Scientist: The target is an HPr-rel-A system PqqD family peptide chaperone from Methylovulum.

Target sequence: MLKNYTVDLPPNGWVWFRFWEDECVVFHELSGQIHLIAEMGAFLLKLISEQPYTRSQLLAHFVNSFELSIDFNLEEFLDKLIIEYQNLGLLTVTENS

Starting minibinder: HNISEEDANKLIEQYFRLVKRAKKYIPEFIELFAELEKEGKMNPEQKKKFEEIKRLYKEGKTDPIALLKKAFQLYPSIIRSLAAQ

This is the structural model for those sequences.
């Protein structure tokens, strides 16, 4: 069974972003925490700030936007990044059955 | 939850980079708030918070990250007030 999920911003609107080039500053209102995020993490947040994306769509965008070596495990990297940001409250994941 | 020395060094590095970015972004917020005030888009409570942000910025004695948080707290407040109209 292929891993299916959709990634979006948290539904409560408590996360705010300011993007500069390849970085963003993220404010999580409920925790009061600020994060400085760069490169691939900032790219992920910029994508989902515009619309929700499925895992497959995110993978395609990363492949198109970064020159990744053939040895780089993008799927593992992306899955770990999404879990990390979900734990920080920066995004929401919906698993598709 | 124990933090490794490597993880602690990463947090310290991120803190200093955020300080540098906050010093850059705070003036951009102040310009944004000044335009919103000029357009009549702030209520009295929001104007008071904006005056506090300007005073703290001018004094130069407030932790840049703390000041950035105040700006990020004010901005959504204004947007939500406008959306409720």
């Amino acid at each position: 069974m292929l891993k299916n999920y959709t990634v979006d911003l948290p539904p409560n609107g408590w996360v705010w972003f300011r993007f500069w080039e390849d970085e963003c500053v993220v404010f999580h209102e409920l925790s009061g925490q600020i994060h400085l995020i760069a490169e691939m993490g900032a790219f992920l947040l910029k994508l989902i700030s515009e619309q929700p994306y499925t895992r497959s769509q995110l993978l395609a965008h990363f492949v198109n936007s970064f020159e990744l070596s053939i040895d780089f495990n993008l799927e593992e990297f992306l899955d770990k990044l999404i879990i990390e940001y979900q734990n920080l409250g920066l995004l929401t994941v919906t698993e598709n059955s | 939850h124990n933090i490794s020395e490597e993880d602690a060094n990463k947090l310290i590095e991120q803190y200093f980079r955020l300080v540098k970015r906050a010093k850059k972004y705070i003036p951009e917020f102040i310009e944004l708030f000044a335009e919103l005030e000029k357009e009549g888009k702030m209520n009295p409570e929001q104007k008071k918070k904006f005056e506090e942000i300007k005073r703290l910025y001018k004094e130069g004695k407030t932790d840049p990250i703390a000041l950035l948080k105040k700006a990020f707290q004010l901005y959504p407040s204004i947007i939500r007030s406008l959306a409720a109209q």

Colleague: All structures and binding effects here are predictions from scoring computer-built interfaces, not measurements.

Scientist: What happens with the binder swaps Gln73 to Leu and Arg80 to Lys, both in helix 3?

Colleague: The mutant is predicted to bind about the same. Neither it nor the starting design settles into a reliable position on the target, so there are no contacts to compare. The start remains the parent sequence, our best so far.

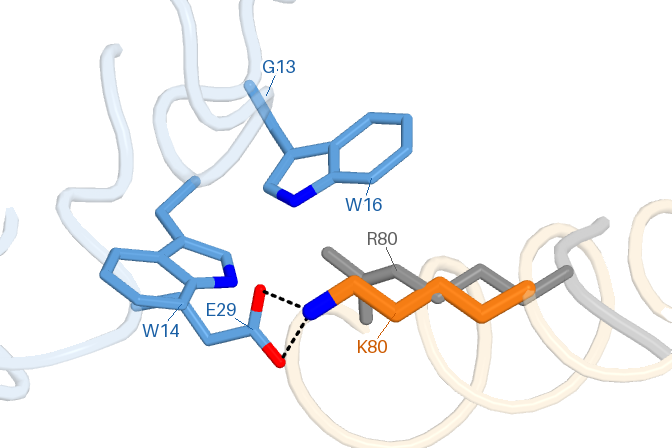
Arg80 to Lys near target Trp14, Trp16 and Glu29, with the old side chain gray, the new one orange and target residues blue. These views use one predicted model apiece and draw its polar contacts as dashes; the text follows the consensus of the predictions, so the two can differ.

Scientist: And Gln73 to Glu alone?

Colleague: The score is essentially unchanged. Glu73 lies against target Phe27, where Gln73 had no dependable placement, but that contact brings no clear benefit. Gln73 stays.

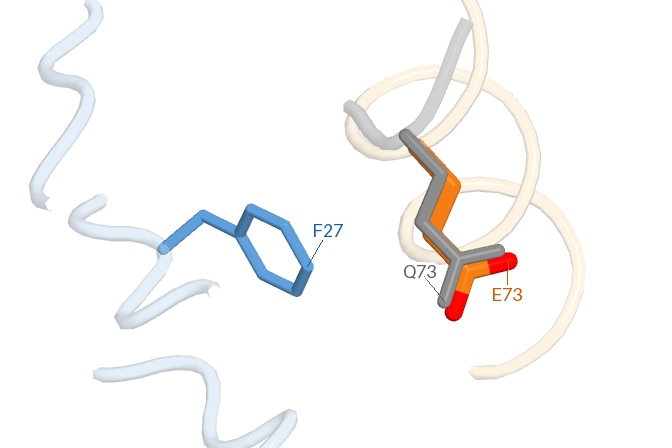
Gln73 to Glu, with target Phe27.

Scientist: In helix 1, what about Gln14 to Tyr with Phe16 to Lys?

Colleague: This mutant is predicted to bind better and becomes the parent sequence. It has a defined binding position, with Tyr14 resting on target Leu36 and hydrogen bonding to its backbone. Lys16 makes no consistent contact. Tyrosine's ring and hydroxyl plausibly anchor the helix on that strand, though the swaps came together and neither can take sole credit.

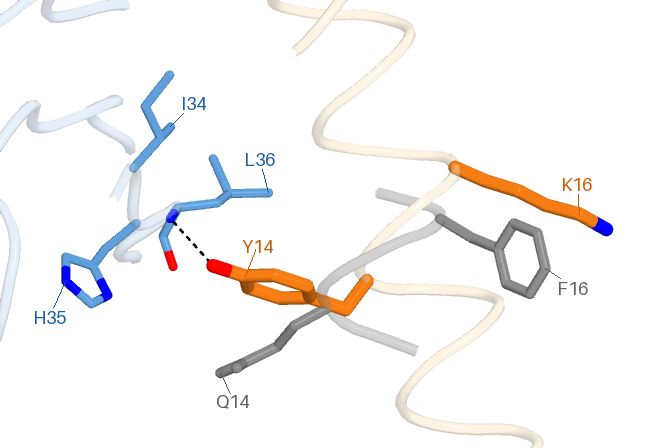
Gln14 to Tyr and Phe16 to Lys, with target Ile34, His35 and Leu36.

Scientist: How does Tyr14 to Phe do, together with Ile65 to Met in helix 3?

Colleague: It is far inferior by the score, so both are dropped. The model can no longer place the binder reliably. Phenylalanine lacks the hydroxyl to bond with target Leu36, a likely cost. Ile65 only grazed target Ile34, but its replacement may also contribute.

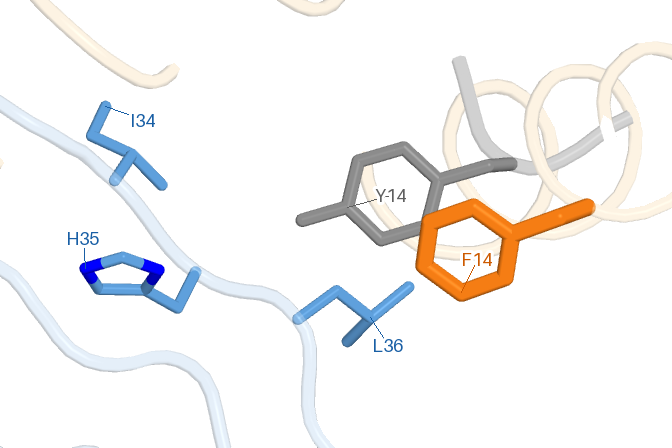
Tyr14 to Phe, with target Ile34, His35 and Leu36.

Scientist: What about Tyr25 to Phe, in helix 1?

Colleague: Predicted binding is better, and Phe25 joins the parent sequence. Tyr25 lay against target Arg18 and Val25; phenylalanine keeps both and adds Trp20. The hydroxyl had no hydrogen bond to the target, so a plain ring probably sits more comfortably on this largely nonpolar patch.

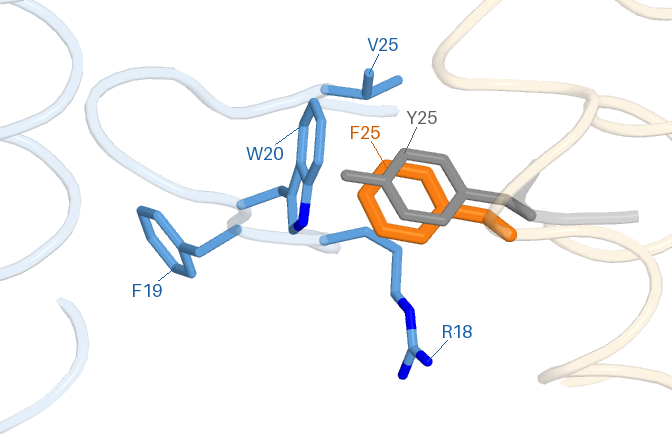
Tyr25 to Phe, with target Arg18, Phe19, Trp20 and Val25.

Scientist: Suppose we combine Arg17 to Tyr in helix 1 with Ile79 to Phe in helix 3?

Colleague: That is predicted to bind far worse, and neither is kept. Arg17 formed a salt bridge with target Glu23 and touched Leu36, while Ile79 leaned on target Trp16. The mutant's placement is uncertain. Lost charge pairing, crowding by the larger ring at 79, or both could be responsible.

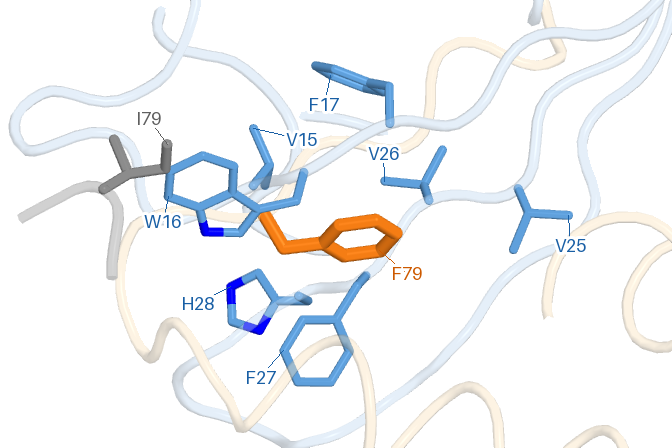
Ile79 to Phe, laid onto the parent sequence's pose, near target Trp16, Phe17 and Phe27.

Scientist: And Leu18 to Met in helix 1, with Tyr75 to Gln in helix 3?

Colleague: By the score it is much inferior, so the parent sequence stands. Leu18 nestled among target Val25, Ile34 and Leu36, and Tyr75 lay against target Trp16; now no convincing arrangement emerges. Flexible methionine may fill that hydrophobic cluster less well than branched leucine, but this pair cannot separate the two effects.

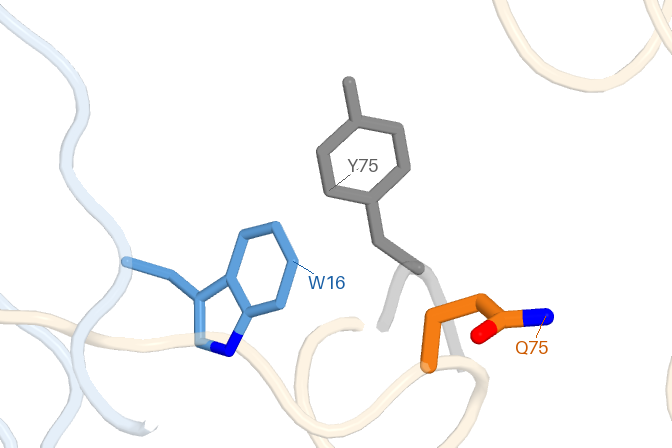
Tyr75 to Gln, laid onto the parent sequence's pose, with target Trp16.

Scientist: What does Lys69 to Arg do in helix 3?

Colleague: It leaves predicted binding about level, and Lys69 stays. Arginine preserves the hydrogen bond to the backbone of target Gly32 but gives up lysine's contact with Ile34. Either long, positive donor seems able to serve here.

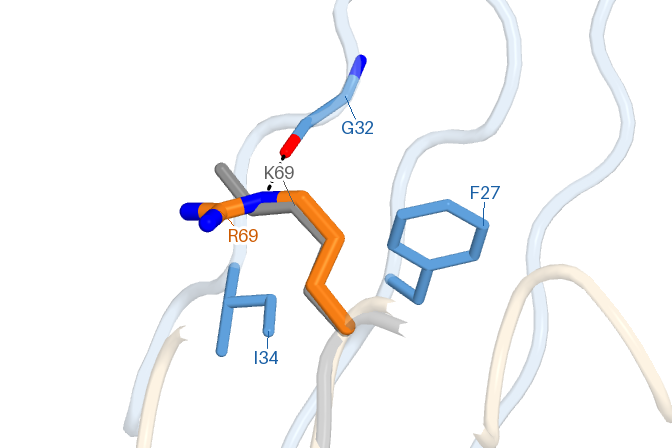
Lys69 to Arg, with target Phe27, Gly32 and Ile34.

Scientist: How about Tyr14 to Ile?

Colleague: The mutant is predicted to bind much worse and is discarded. Isoleucine loses the backbone hydrogen bond to target Leu36 and only brushes that residue. This single swap shows that Tyr14 matters in the model, probably for both its reach and its hydroxyl.

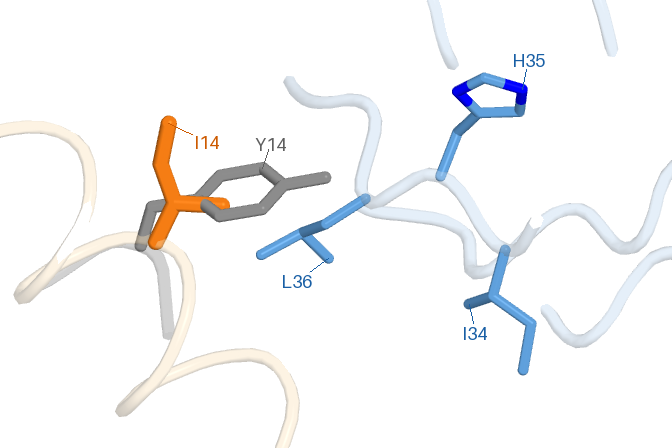
Tyr14 to Ile, with target Ile34, His35 and Leu36.

Scientist: What comes of Pro76 to Phe, in helix 3?

Colleague: A far inferior score, so it is not adopted. Pro76 sat against target Trp16 and Glu29, whereas the mutant finds no trustworthy fit. The large ring probably needs more room than this spot offers.

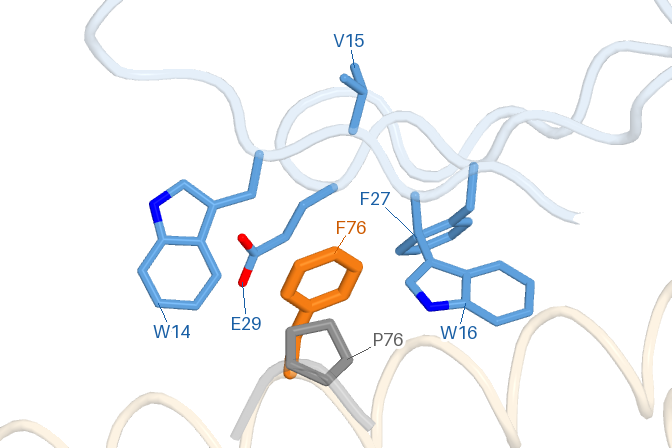
Pro76 to Phe, with target Trp16, Phe27 and Glu29.

Scientist: And Pro76 to Ala?

Colleague: That one is superior by the score and becomes the parent sequence. Ala76 keeps the contact with target Trp16 and loses the one with Glu29, so added contact doesn't explain it. Alanine may suit a tight space, and it restores the backbone NH that proline lacks, which could steady the helix.

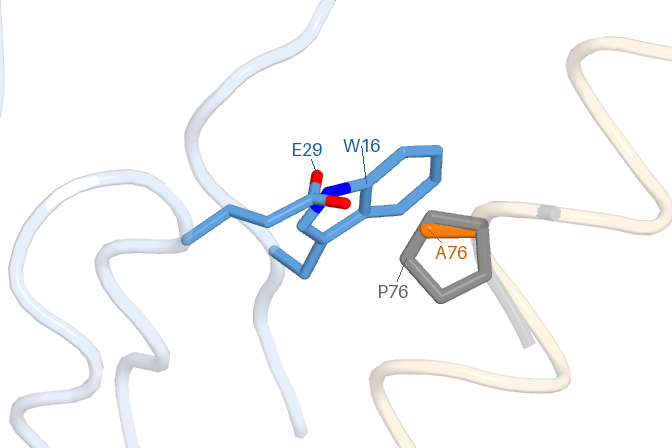
Pro76 to Ala, with target Trp16 and Glu29.

Scientist: Back in helix 1, what about Arg21 to Leu?

Colleague: It is predicted to bind better, so Leu21 is carried forward. Arg21 touched target Trp20 and Val25 and formed a salt bridge with Glu23. Leucine lies against all three without the bridge. A compact hydrophobic side chain appears to be worth more here than the charge pair.

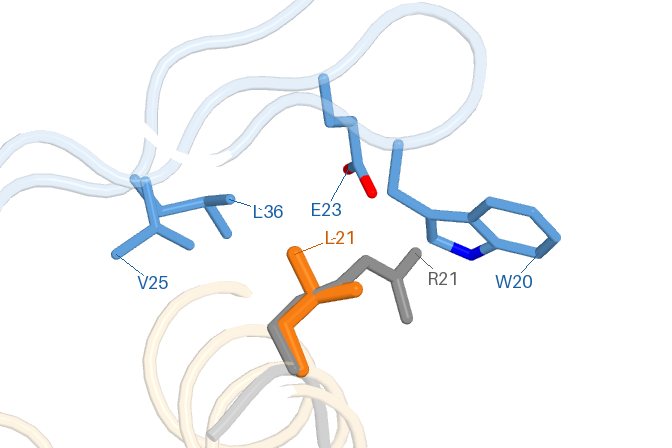
Arg21 to Leu, with target Trp20, Glu23 and Val25.

Scientist: How do Phe25 to His in helix 1 and Phe72 to Met in helix 3 fare together?

Colleague: Far worse in predicted binding, and both are set aside. In the parent sequence, Phe25 covers target Arg18, Phe19, Trp20 and Val25, while Phe72 meets target Trp16, Phe17, Arg18, Val25, Phe27 and Ile34. The mutant has no well-defined position. Histidine is more polar and methionine lacks a flat ring, so either could disrupt this core.

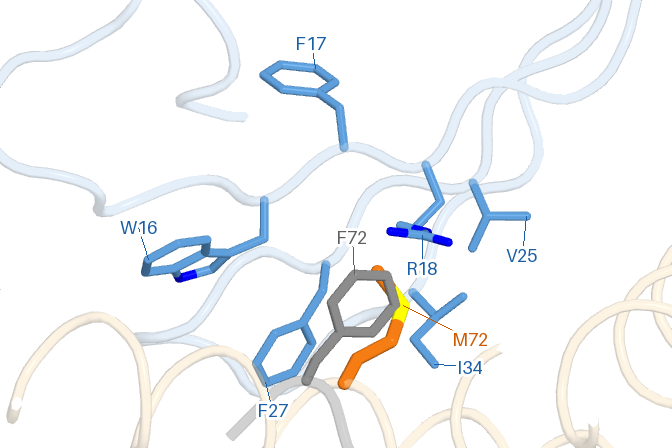
Phe72 to Met, with target Trp16, Arg18, Val25, Phe27 and Ile34.

Scientist: What about Tyr14 to His with Ala76 to Val?

Colleague: The pair is inferior by the score, and the parent sequence is retained. His14 still touches target Leu36 but misses the hydrogen bond, perhaps because it is shorter. Val76 adds target Phe27 to the Trp16 contact, while binder Lys69 slips off target Ile34. The missing bond, a nudge from the bulkier valine, or both may be to blame.

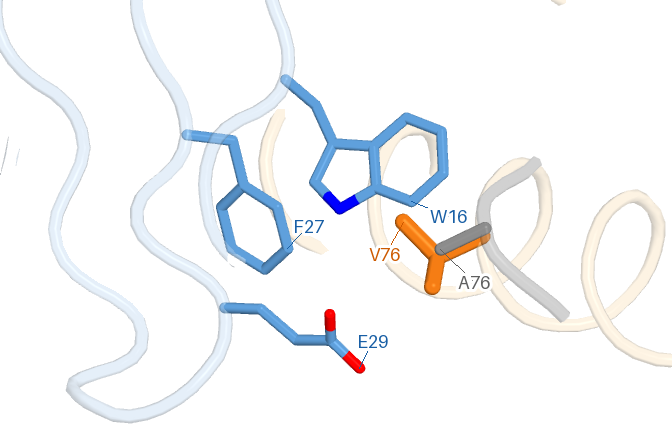
Ala76 to Val, with target Trp16, Phe27 and Glu29.

Scientist: And Lys69 to Asp?

Colleague: It is predicted to bind far worse, so we keep lysine. Its hydrogen bond to target Gly32 and contact with Ile34 give way to an uncertain binding position. Short, negative aspartate cannot donate to a backbone carbonyl as lysine and arginine can, which may explain the difference.

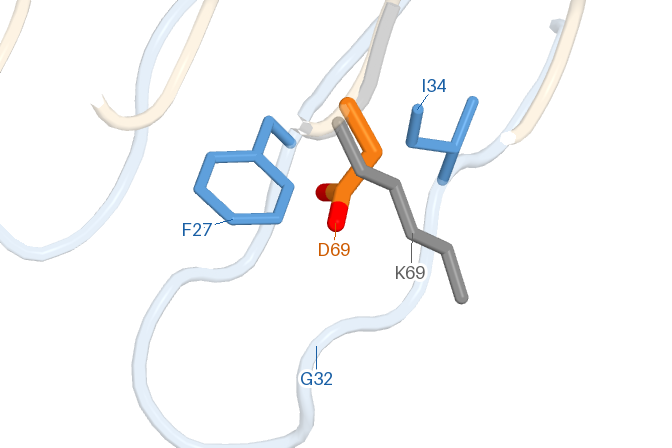
Lys69 to Asp, laid onto the parent sequence's pose, with target Phe27, Gly32 and Ile34.

Scientist: Next door, what does Leu68 to Ala do?

Colleague: Predicted binding is worse, and Leu68 stays. Leucine pressed against target Ile34, which alanine hardly reaches. Trimming the side chain probably leaves that hydrophobic surface less well covered.

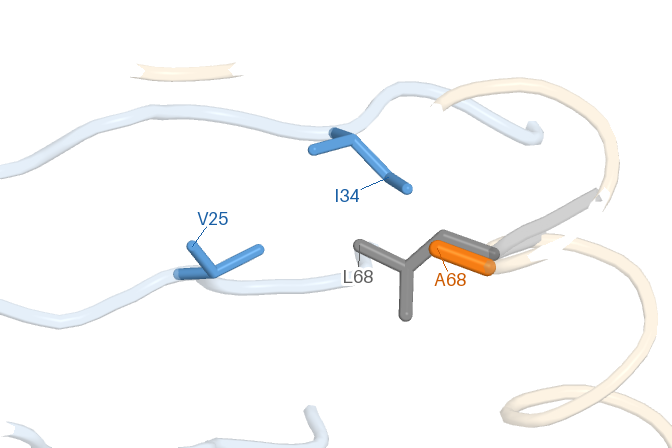
Leu68 to Ala, with target Val25 and Ile34.

Scientist: What about Leu32 to Glu in helix 1, with Tyr75 to Gln?

Colleague: This mutant is superior by the score, and both swaps are kept. Leu32 had no lasting target contact, whereas Glu32 forms a salt bridge with target Arg18. Gln75 trades tyrosine's contact with target Trp16 for light touches on Trp16 and Arg18. The bridge is a plausible source of the gain, though it isn't isolated. Since Gln75 is tolerated here, Met18 looks the likelier culprit earlier, albeit in a different background.

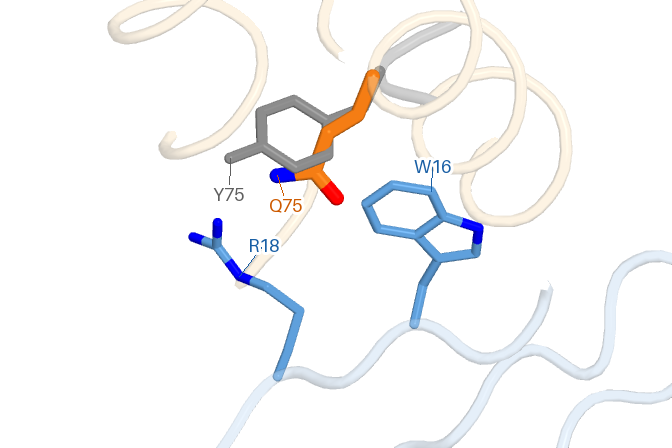
Tyr75 to Gln, with target Trp16 and Arg18.

Scientist: Which design comes out best overall?

Colleague: That last mutant, which is predicted to bind far better than the start, with a confidently modelled interface. It carries Tyr14, Lys16, Leu21, Phe25, Glu32, Gln75 and Ala76.

Final sequence: HNISEEDANKLIEYYKRLVKLAKKFIPEFIEEFAELEKEGKMNPEQKKKFEEIKRLYKEGKTDPIALLKKAFQLQASIIRSLAAQ

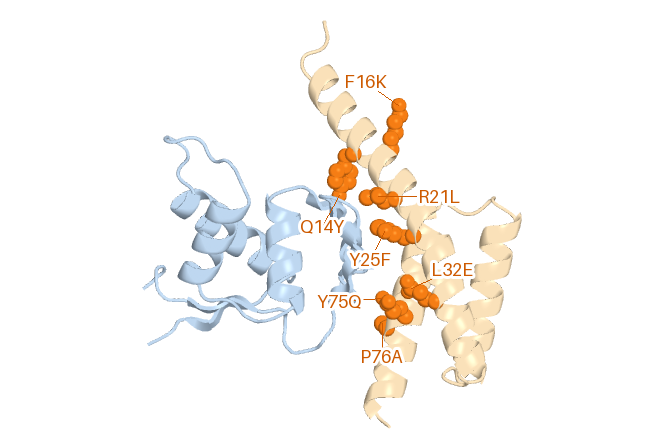
The final complex, with the target pale blue, the binder pale orange and side chains that differ from the start as orange spheres.

Scientist: So what does this target want from a binder?

Colleague: The predictions favor hydrophobic cover of its strands by helices 1 and 3. Binder Phe25 and Phe72 supply broad rings, while leucines at 18, 21 and 68 fill in around target Trp20, Val25, Ile34 and Leu36. Against target Trp16, they favor a small alanine at binder position 76, with Ile79 alongside.

Polar contacts frame that core. Binder Tyr14 hydrogen bonds to the backbone of target Leu36, and a long donor at 69, lysine or arginine, reaches target Gly32. Binder Arg17 pairs with target Glu21 and Glu23, binder Glu28 and Glu32 with target Arg18, and binder Arg80 with target Glu29, though none of these bridges was tested alone.

The predictions argue against replacing Tyr14, putting a large ring at 76 or aspartate at 69, and shrinking Leu68. They also prefer leucine to arginine at 21 and phenylalanine to tyrosine at 25. The case for keeping Arg17, Leu18, Phe72 and Ile79 is less direct, because each was changed only in a pair.